# Shaping a minibinder against a CbtA family toxin

A tryptophan on a loop marks one edge of the binding site on this target, a toxin-antitoxin system toxin of the CbtA family from Enterobacteriaceae. Beside it lies a helix rich in methionine and other nonpolar residues.

Target sequence: MKNDPVNPVPSGPASVDETDAWQRLLSCLLEQHFGLKLADTPFTDREVIREYIEAGIPLTDAVNFMVDRLGLVRISGTPYHWQEQTSYISAMDILEAMRAMDM

Starting minibinder, 89 residues: DEEKEEKVEELKFSLKNSFYYKQNEIARILANDPDKEEVAEEPLIEFFETSEEILDEKAKKYNADELVILFIIMRRALFEFVREIILSN

The two are predicted to dock like this:
């Protein structure tokens, strides 16, 4: 019954394009929810981003480490009525950032 | 050109199928756990609808390589969302 859909999984070092996409999403998430410029974080350095990707660290974790370290508080509350109010970034926030992102 | 547009359209269809299979798998799991289904149903519907909208929108602008990168990040986000909504105590 199961189809074998295309499920591309990158192998080896992260590509430049993947690093760029991560960086743009990080910038969008930090700016939109916390008013924090990418330039004021270690993620300005693409090598730092590449290390996170190669370590398998999820994008949510990368942002939420910053939330914990810096005591970040959301500019606005979480957007969906079913969400618990929190400063932590959820996977839904990543989807909305993808909508805004332009490669 | 037409060959590039055809590749992206085929890829988009394949990626949406991949998510349909995952969505159905999650629905079958939740059907056996009504308490989790009650709290998870609306968030999961929102996630999958949003994902489909994003794929449709971005396939109009992105080439195949860019769409693959987007999907890789989106798939990782799905795994995190399932943990947040279903697998947490």
């Amino acid at each position: 019954m199961k189809n074998d859909p295309v499920n591309p999984v990158p192998s080896g070092p992260a590509s430049v394009d993947e690093t760029d996409a991560w960086q743009r999403l990080l910038s969008c998430l930090l700016e939109q929810h916390f008013g924090l410029k990418l330039a004021d974080t270690p993620f300005t350095d693409r090598e730092v981003i590449r290390e996170y990707i190669e370590a398998g660290i999820p994008l949510t974790d990368a942002v939420n480490f910053m939330v914990d370290r810096l005591g970040l508080v959301r500019i606005s509350g979480t957007p969906y009525h079913w969400q618990e109010q929190t400063s932590y970034i959820s996977a839904m926030d990543i989807l909305e950032a993808m909508r805004a992102m332009d490669m | 050109d037409e060959e590039k547009e055809e590749k992206v359209e085929e890829l988009k269809f394949s990626l949406k199928n991949s998510f349909y299979y995952k969505q159905n798998e999650i629905a079958r799991i939740l059907a056996n756990d009504p308490d989790k289904e009650e709290v998870a149903e609306e968030p999961l519907i929102e996630f999958f609808e949003t994902s489909e909208e994003i794929l449709d929108e971005k396939a109009k602008k992105y080439n195949a390589d860019e769409l693959v990168i987007l999907f890789i990040i989106m798939r990782r986000a799905l795994f995190e969302f399932v943990r947040e909504i279903i697998l947490s105590n």

Nothing here is measured: structures and outcomes alike are computed predictions. Each variant mutates the binder, starting from the baseline, the best design so far.

## T50→L, Y62→H and R76→Q

T50, on binder helix 2, touches target L95, and loop residue Y62 meets target M101 and M103. R76, on helix 3, has no steady partner. How do these mutations affect the favorability of binding?

Result: It is predicted to rise, and all three are kept. L50 offers target L95 a greasier surface, H62 hydrogen-bonds to the target's M103 backbone, and Q76 reaches target P58. Any of them could be responsible.

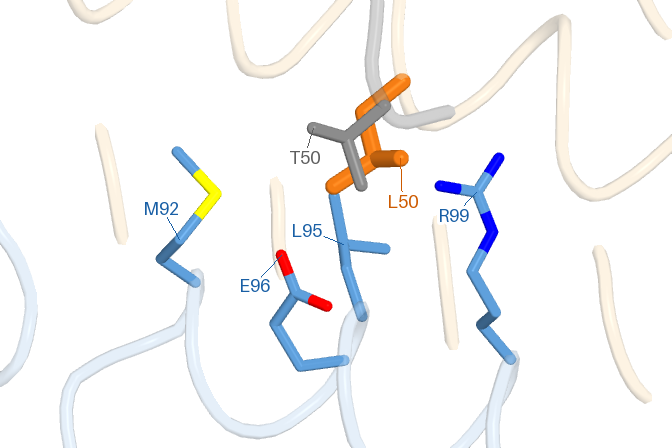
T50→L, with the old side chain gray, the new one orange, and target M92, L95, E96 and R99 blue. Throughout, dashed lines are the polar contacts of just the one model drawn; the discussion ignores those that don't recur across predictions.

## P43→I, I54→W and I69→N

On helix 2, P43 rests on target W82, and I54 on target L95, M98 and R99. On helix 3, I69 meets target D17 and E18. Which binds more tightly, variant or baseline?

Result: The baseline, by a wide predicted margin. The variant has no reliable placement, so no single mutation can be blamed.

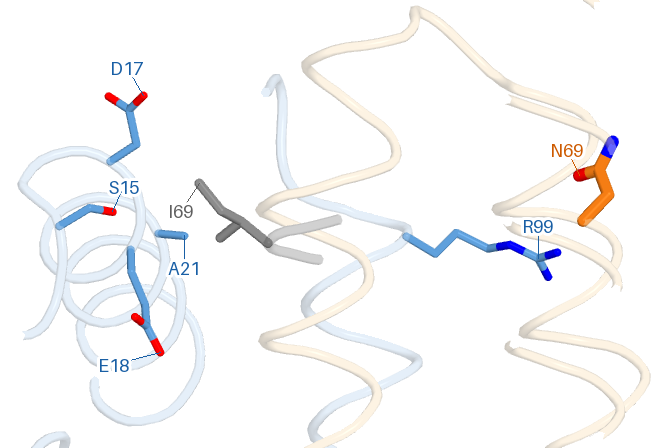
I69→N, overlaid on the earlier pose, near target D17, E18 and A21.

## F81→H

F81, on helix 3, sits among target W82, A91 and M92. Will histidine let the binder engage more strongly?

Result: Yes, binding is predicted to strengthen, and the mutation is kept. Histidine retains those neighbors, while binder E42 regains a hydrogen bond to target H81 and binder E84 loses one to target S90. A smaller, more polar ring may better suit this spot beside the loop.

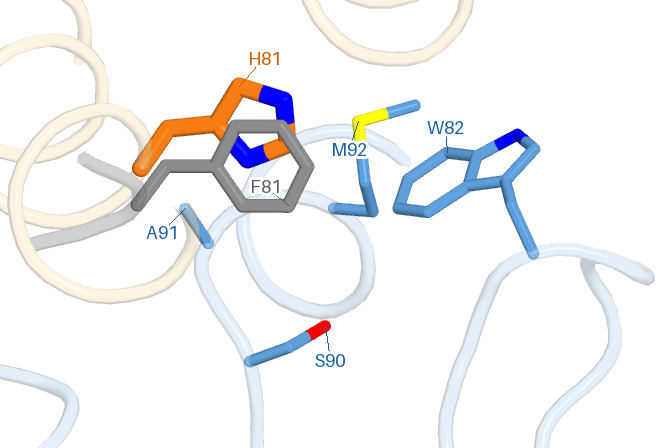
F81→H among target W82, S90, A91 and M92.

## F47→L

F47, on helix 2, lies against target M92 and L95. How does leucine affect the favorability of binding?

Result: It falls sharply in the prediction, leaving the binder's position uncertain. Leucine is also nonpolar, so the ring's size and shape probably matter.

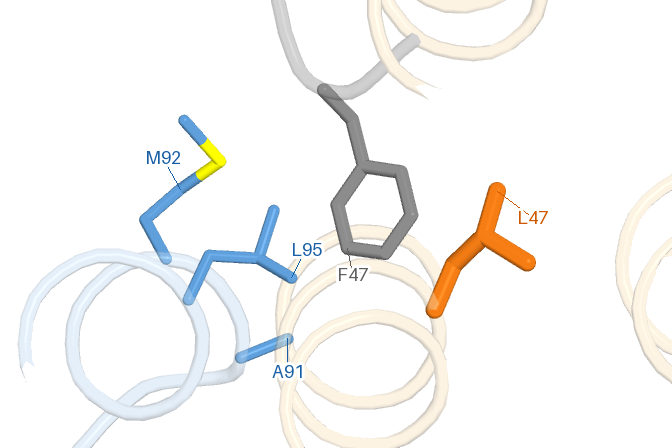
F47→L, overlaid on the earlier pose, near target A91, M92 and L95.

## E42→R, P43→E and M74→I

E42 hydrogen-bonds to target H81 and, like P43, touches target W82. M74, on helix 3, meets target L95 and M98. Does variant or baseline bind more tightly?

Result: The baseline is expected to, by far. No dependable complex emerges. Changing charges beside the target loop may be disruptive, though the mutations are not separated here.

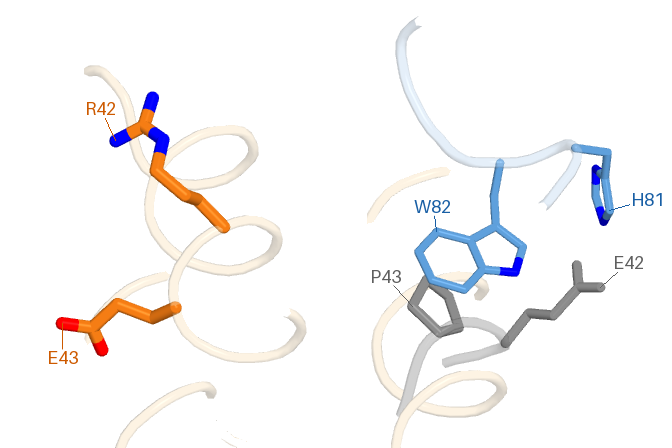
E42→R and P43→E, overlaid on the earlier pose, near target H81 and W82.

## P43→Q

The ring of P43 leans on target W82. Will glutamine give stronger engagement?

Result: No, predicted binding is much weaker, with no settled arrangement. Proline may supply both a compact surface for the tryptophan and a particular backbone shape in helix 2.

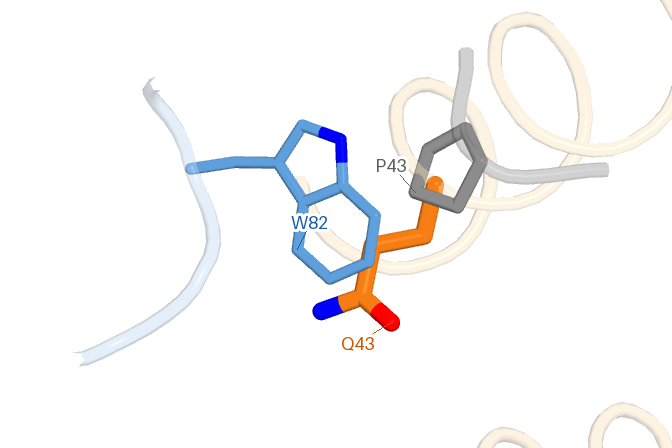
P43→Q beside target W82.

## E3→W, S51→L and I54→F

E3, on helix 1, has no steady target partner. S51 grazes target L95, while I54 meets target L95, M98 and R99. What happens to the favorability of binding?

Result: It is predicted to drop steeply, and the binder cannot be placed reliably. Both variants with an aromatic residue at 54 fare badly, suggesting crowding, but neither isolates it.

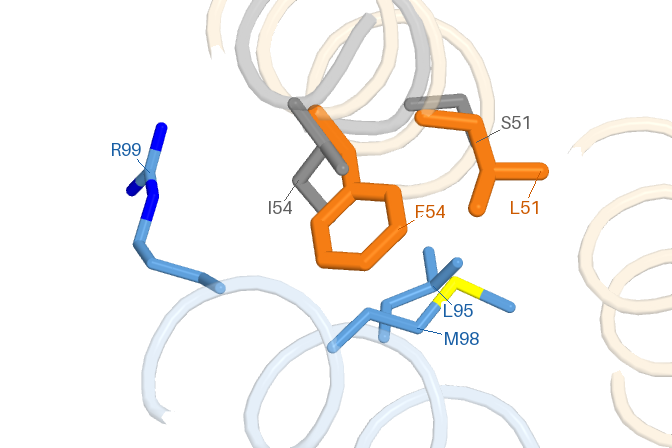
I54→F and S51→L, overlaid on the earlier pose, near target L95, M98 and R99.

## L70→T

L70, on helix 3, touches the target's terminal M103. Which binds more tightly, the threonine variant or the baseline?

Result: Neither; their predictions look equivalent, and the baseline stays. T70 touches target M98 instead, so this position seems to tolerate a small polar side chain.

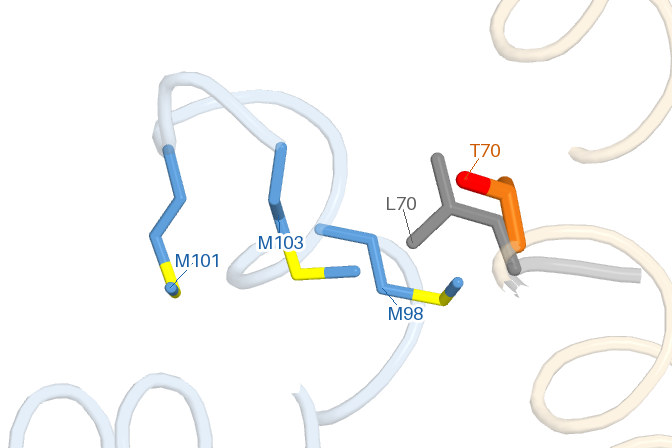
L70→T near target M98, M101 and M103.

## E46→F, F47→M and I73→W

E46 touches target Y80 and hydrogen-bonds to target W82. F47 covers target M92 and L95, and I73, on helix 3, meets target A21, W22, L25 and M98. Will this variant engage more strongly?

Result: No, much less strongly, as modelled. F46 and M47 still make contact and W73 reaches target L59, but the binder shifts and the hydrogen bond disappears. The added bulk may unseat it.

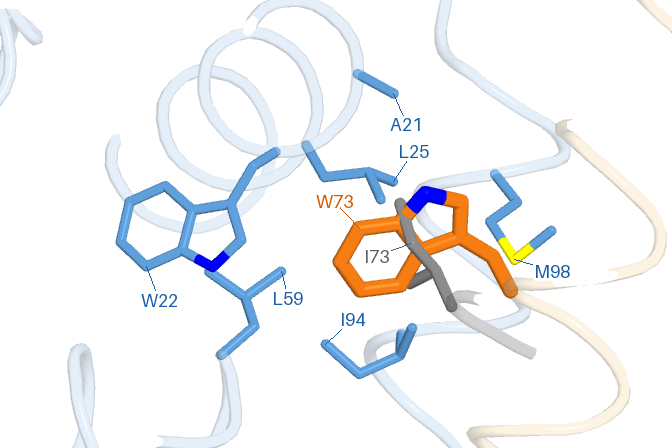
I73→W among target W22, L25, L59 and M98.

## L70→T, M74→I and E80→V

Along helix 3, L70 touches target M103, and M74 target L95 and M98. E80 rests on target P58, near the target's similarly charged D61. How does the favorability of binding change?

Result: It is predicted to go up, and all three join the baseline. T70 hydrogen-bonds to the target's M103 backbone, I74 keeps methionine's partners, and V80 fits against target P58, T60 and A91. Relieving charge repulsion plausibly helps, though E80→V is never tried alone.

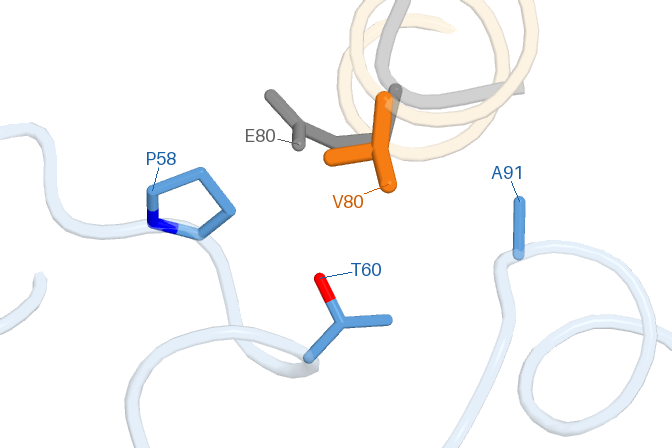
E80→V against target P58, T60 and A91.

## E42→A, I69→L and T70→I

E42 hydrogen-bonds to target H81, and T70 to the target's M103 backbone. I69 touches target D17 and E18. Is variant or baseline the tighter binder?

Result: The baseline, by a large computed margin. L69 keeps the same neighbors, A42 loses steady contact, and I70 meets target M98. Losing those hydrogen bonds may contribute.

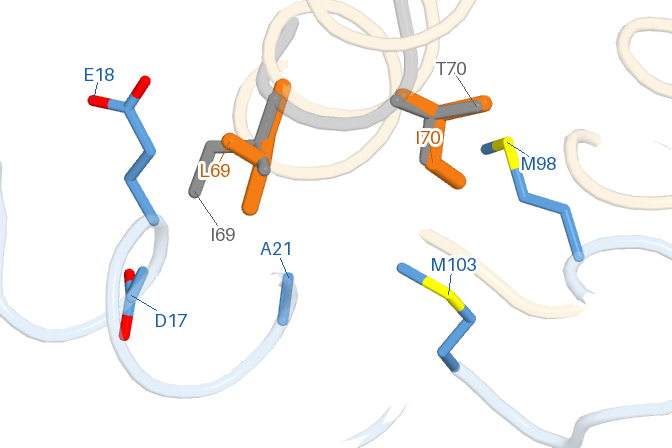
I69→L and T70→I near target D17, E18, M98 and M103.

## F47→A, K58→S and R83→K

F47 covers target M92 and L95, K58 on helix 2 touches target M103, and R83 on helix 3 forms a salt bridge with target D61. Will these mutations strengthen engagement?

Result: No, predicted binding weakens. S58 hydrogen-bonds to the target's M103 backbone, but A47 only brushes its neighbors and K83 makes no salt bridge. The losses apparently outweigh the gain.

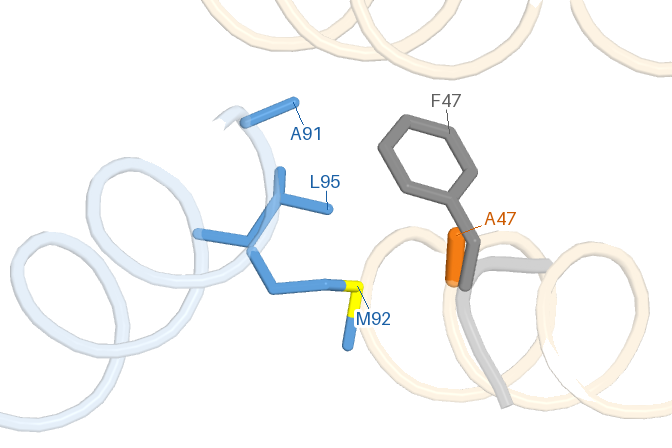
F47→A near target A91, M92 and L95.

## E46→D, F47→V and Q76→E

E46 engages target Y80 and W82, and F47 target M92 and L95. Q76 touches target P58 and hydrogen-bonds to the target's L59 backbone. How is the favorability of binding affected?

Result: It is predicted to fall greatly. V47 and E76 keep their partners, but D46 loses the target loop, as does binder E42. The shorter side chains at 46 and 47 are plausible causes.

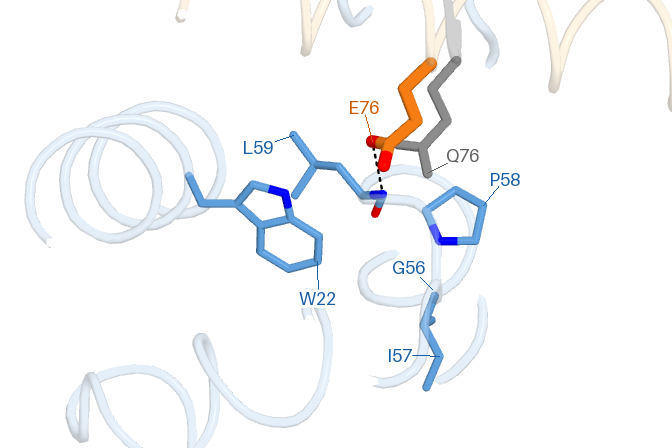
Q76→E near target W22, P58 and L59.

## E84→I

E84, on helix 3, only skims target I89, S90 and A91. Which holds the target more tightly, variant or baseline?

Result: The baseline is predicted to, by far, and the variant finds no convincing position. Such light contacts do not explain so large an effect.

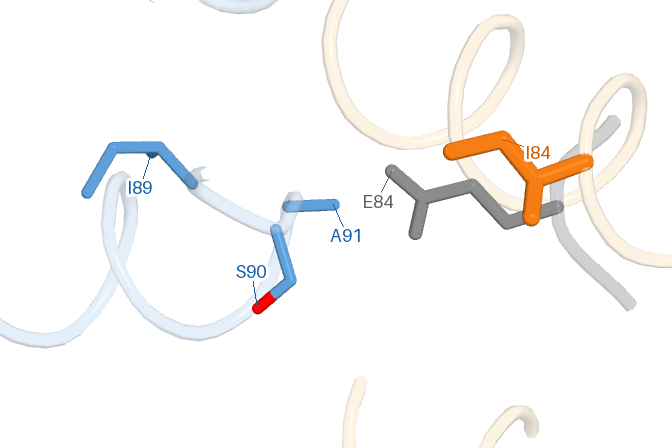
E84→I beside target I89, S90 and A91.

## F47→A

F47, lying on target M92 and L95, now becomes alanine alone. Will the binder engage more strongly?

Result: No, far less strongly in the prediction. A47 touches target M92 but not L95, probably leaving a gap. The milder loss alongside K58→S and R83→K hints that one or both partly compensate.

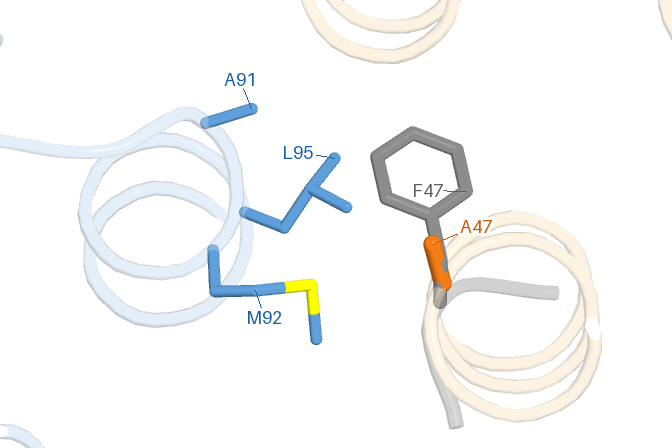
F47→A beside target A91, M92 and L95.

## P43→E

P43 sits against target W82. What does glutamate alone do to the favorability of binding?

Result: It drops heavily in the prediction, with no well-defined complex. Neutral glutamine fares similarly, so losing proline is a likelier cause than adding charge.

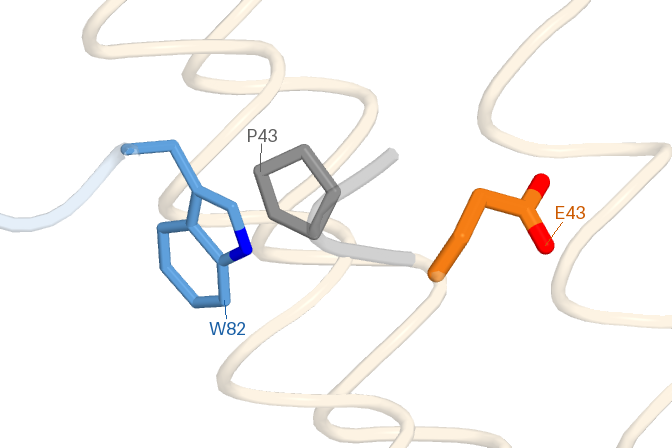
P43→E, overlaid on the earlier pose, beside target W82.

## P43→F, T70→P and R83→Y

P43 touches target W82, T70 bonds to the target's M103 backbone, and R83 pairs with target D61. Does variant or baseline bind more tightly?

Result: The baseline is predicted to bind far more tightly, and the variant's placement is unresolved. Losing P43 may suffice, although proline at 70 could also distort helix 3.

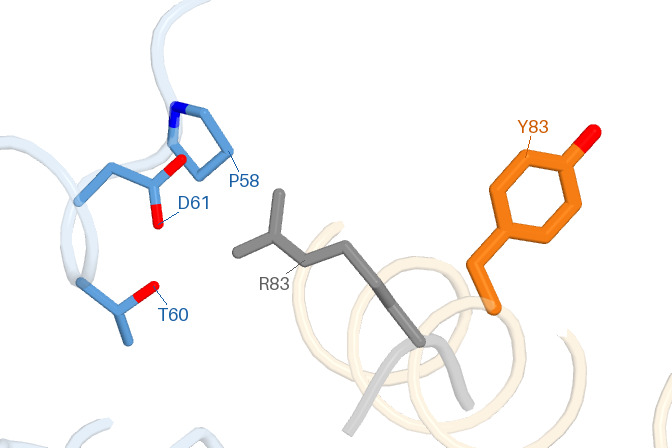
R83→Y, overlaid on the earlier pose, near target P58, T60 and D61.

## E42→Y, F47→Y and K61→E

Along helix 2, E42 meets target H81 and W82, F47 covers target M92 and L95, and K61 forms a salt bridge with target D102. Will engagement strengthen?

Result: No, it is expected to weaken greatly. Y47 keeps its neighbors and adds target A91, but Y42 loses the loop and E61 faces the negative charge of target D102. Lost contact and repulsion may both count.

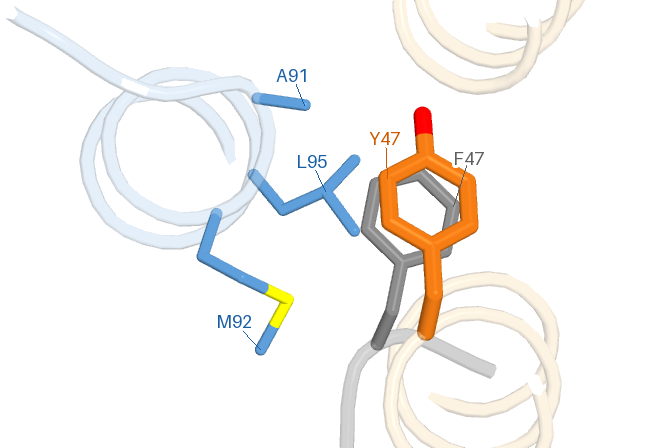
F47→Y near target A91, M92 and L95.

## P43→E, K58→A and Q76→E

P43 contacts target W82, K58 target M103, and Q76 target P58 and L59. How does the favorability of binding respond?

Result: It is predicted to plunge, and no trustworthy arrangement appears. P43→E does this alone, so little can be inferred about the other mutations.

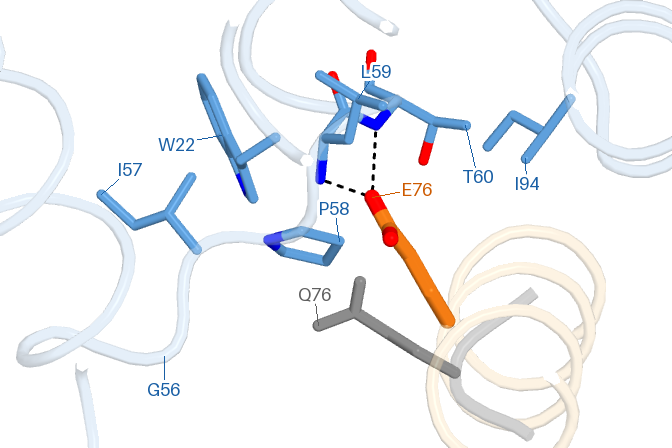
Q76→E, overlaid on the earlier pose, near target W22, P58 and L59.

## What this target wants from a binder

The best design carries T50→L, Y62→H, L70→T, M74→I, R76→Q, E80→V and F81→H. It is predicted to bind far better than the start, with a confidently modelled interface.

Final sequence: DEEKEEKVEELKFSLKNSFYYKQNEIARILANDPDKEEVAEEPLIEFFELSEEILDEKAKKHNADELVITFIIIRQALFVHVREIILSN

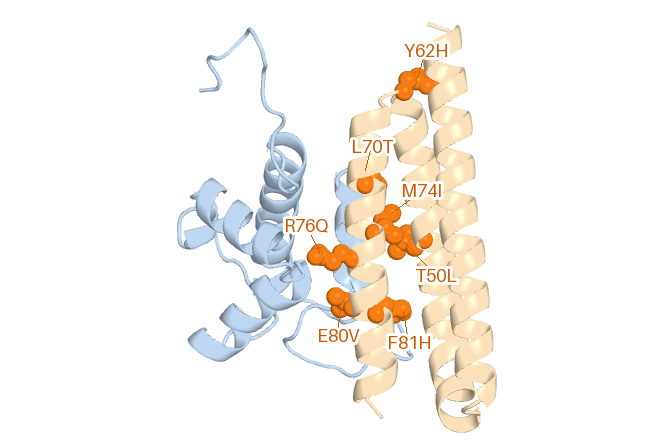
The final complex, with the target pale blue, the binder pale orange and mutated side chains as orange spheres.

On helix 2, the predictions most clearly favor proline at 43 against target W82 and phenylalanine at 47 against target M92 and L95. With less certainty, they favor glutamates at 42 and 46 for hydrogen bonds to the target loop, and aliphatic residues at 50, 54, 73 and 74 around target L95 and M98.

On helix 3, they prefer histidine to phenylalanine at 81 and glutamate to isoleucine at 84. The favored design also places uncharged V80 by target P58, uses T70 and Q76 to bond with the target backbone, and pairs K61 and R83 with target D102 and D61, although these benefits are not isolated.

The predictions argue against replacing binder P43 or F47 and, more tentatively, against bulky aromatics at 54 or 73 and acidic side chains beside target D61 or D102.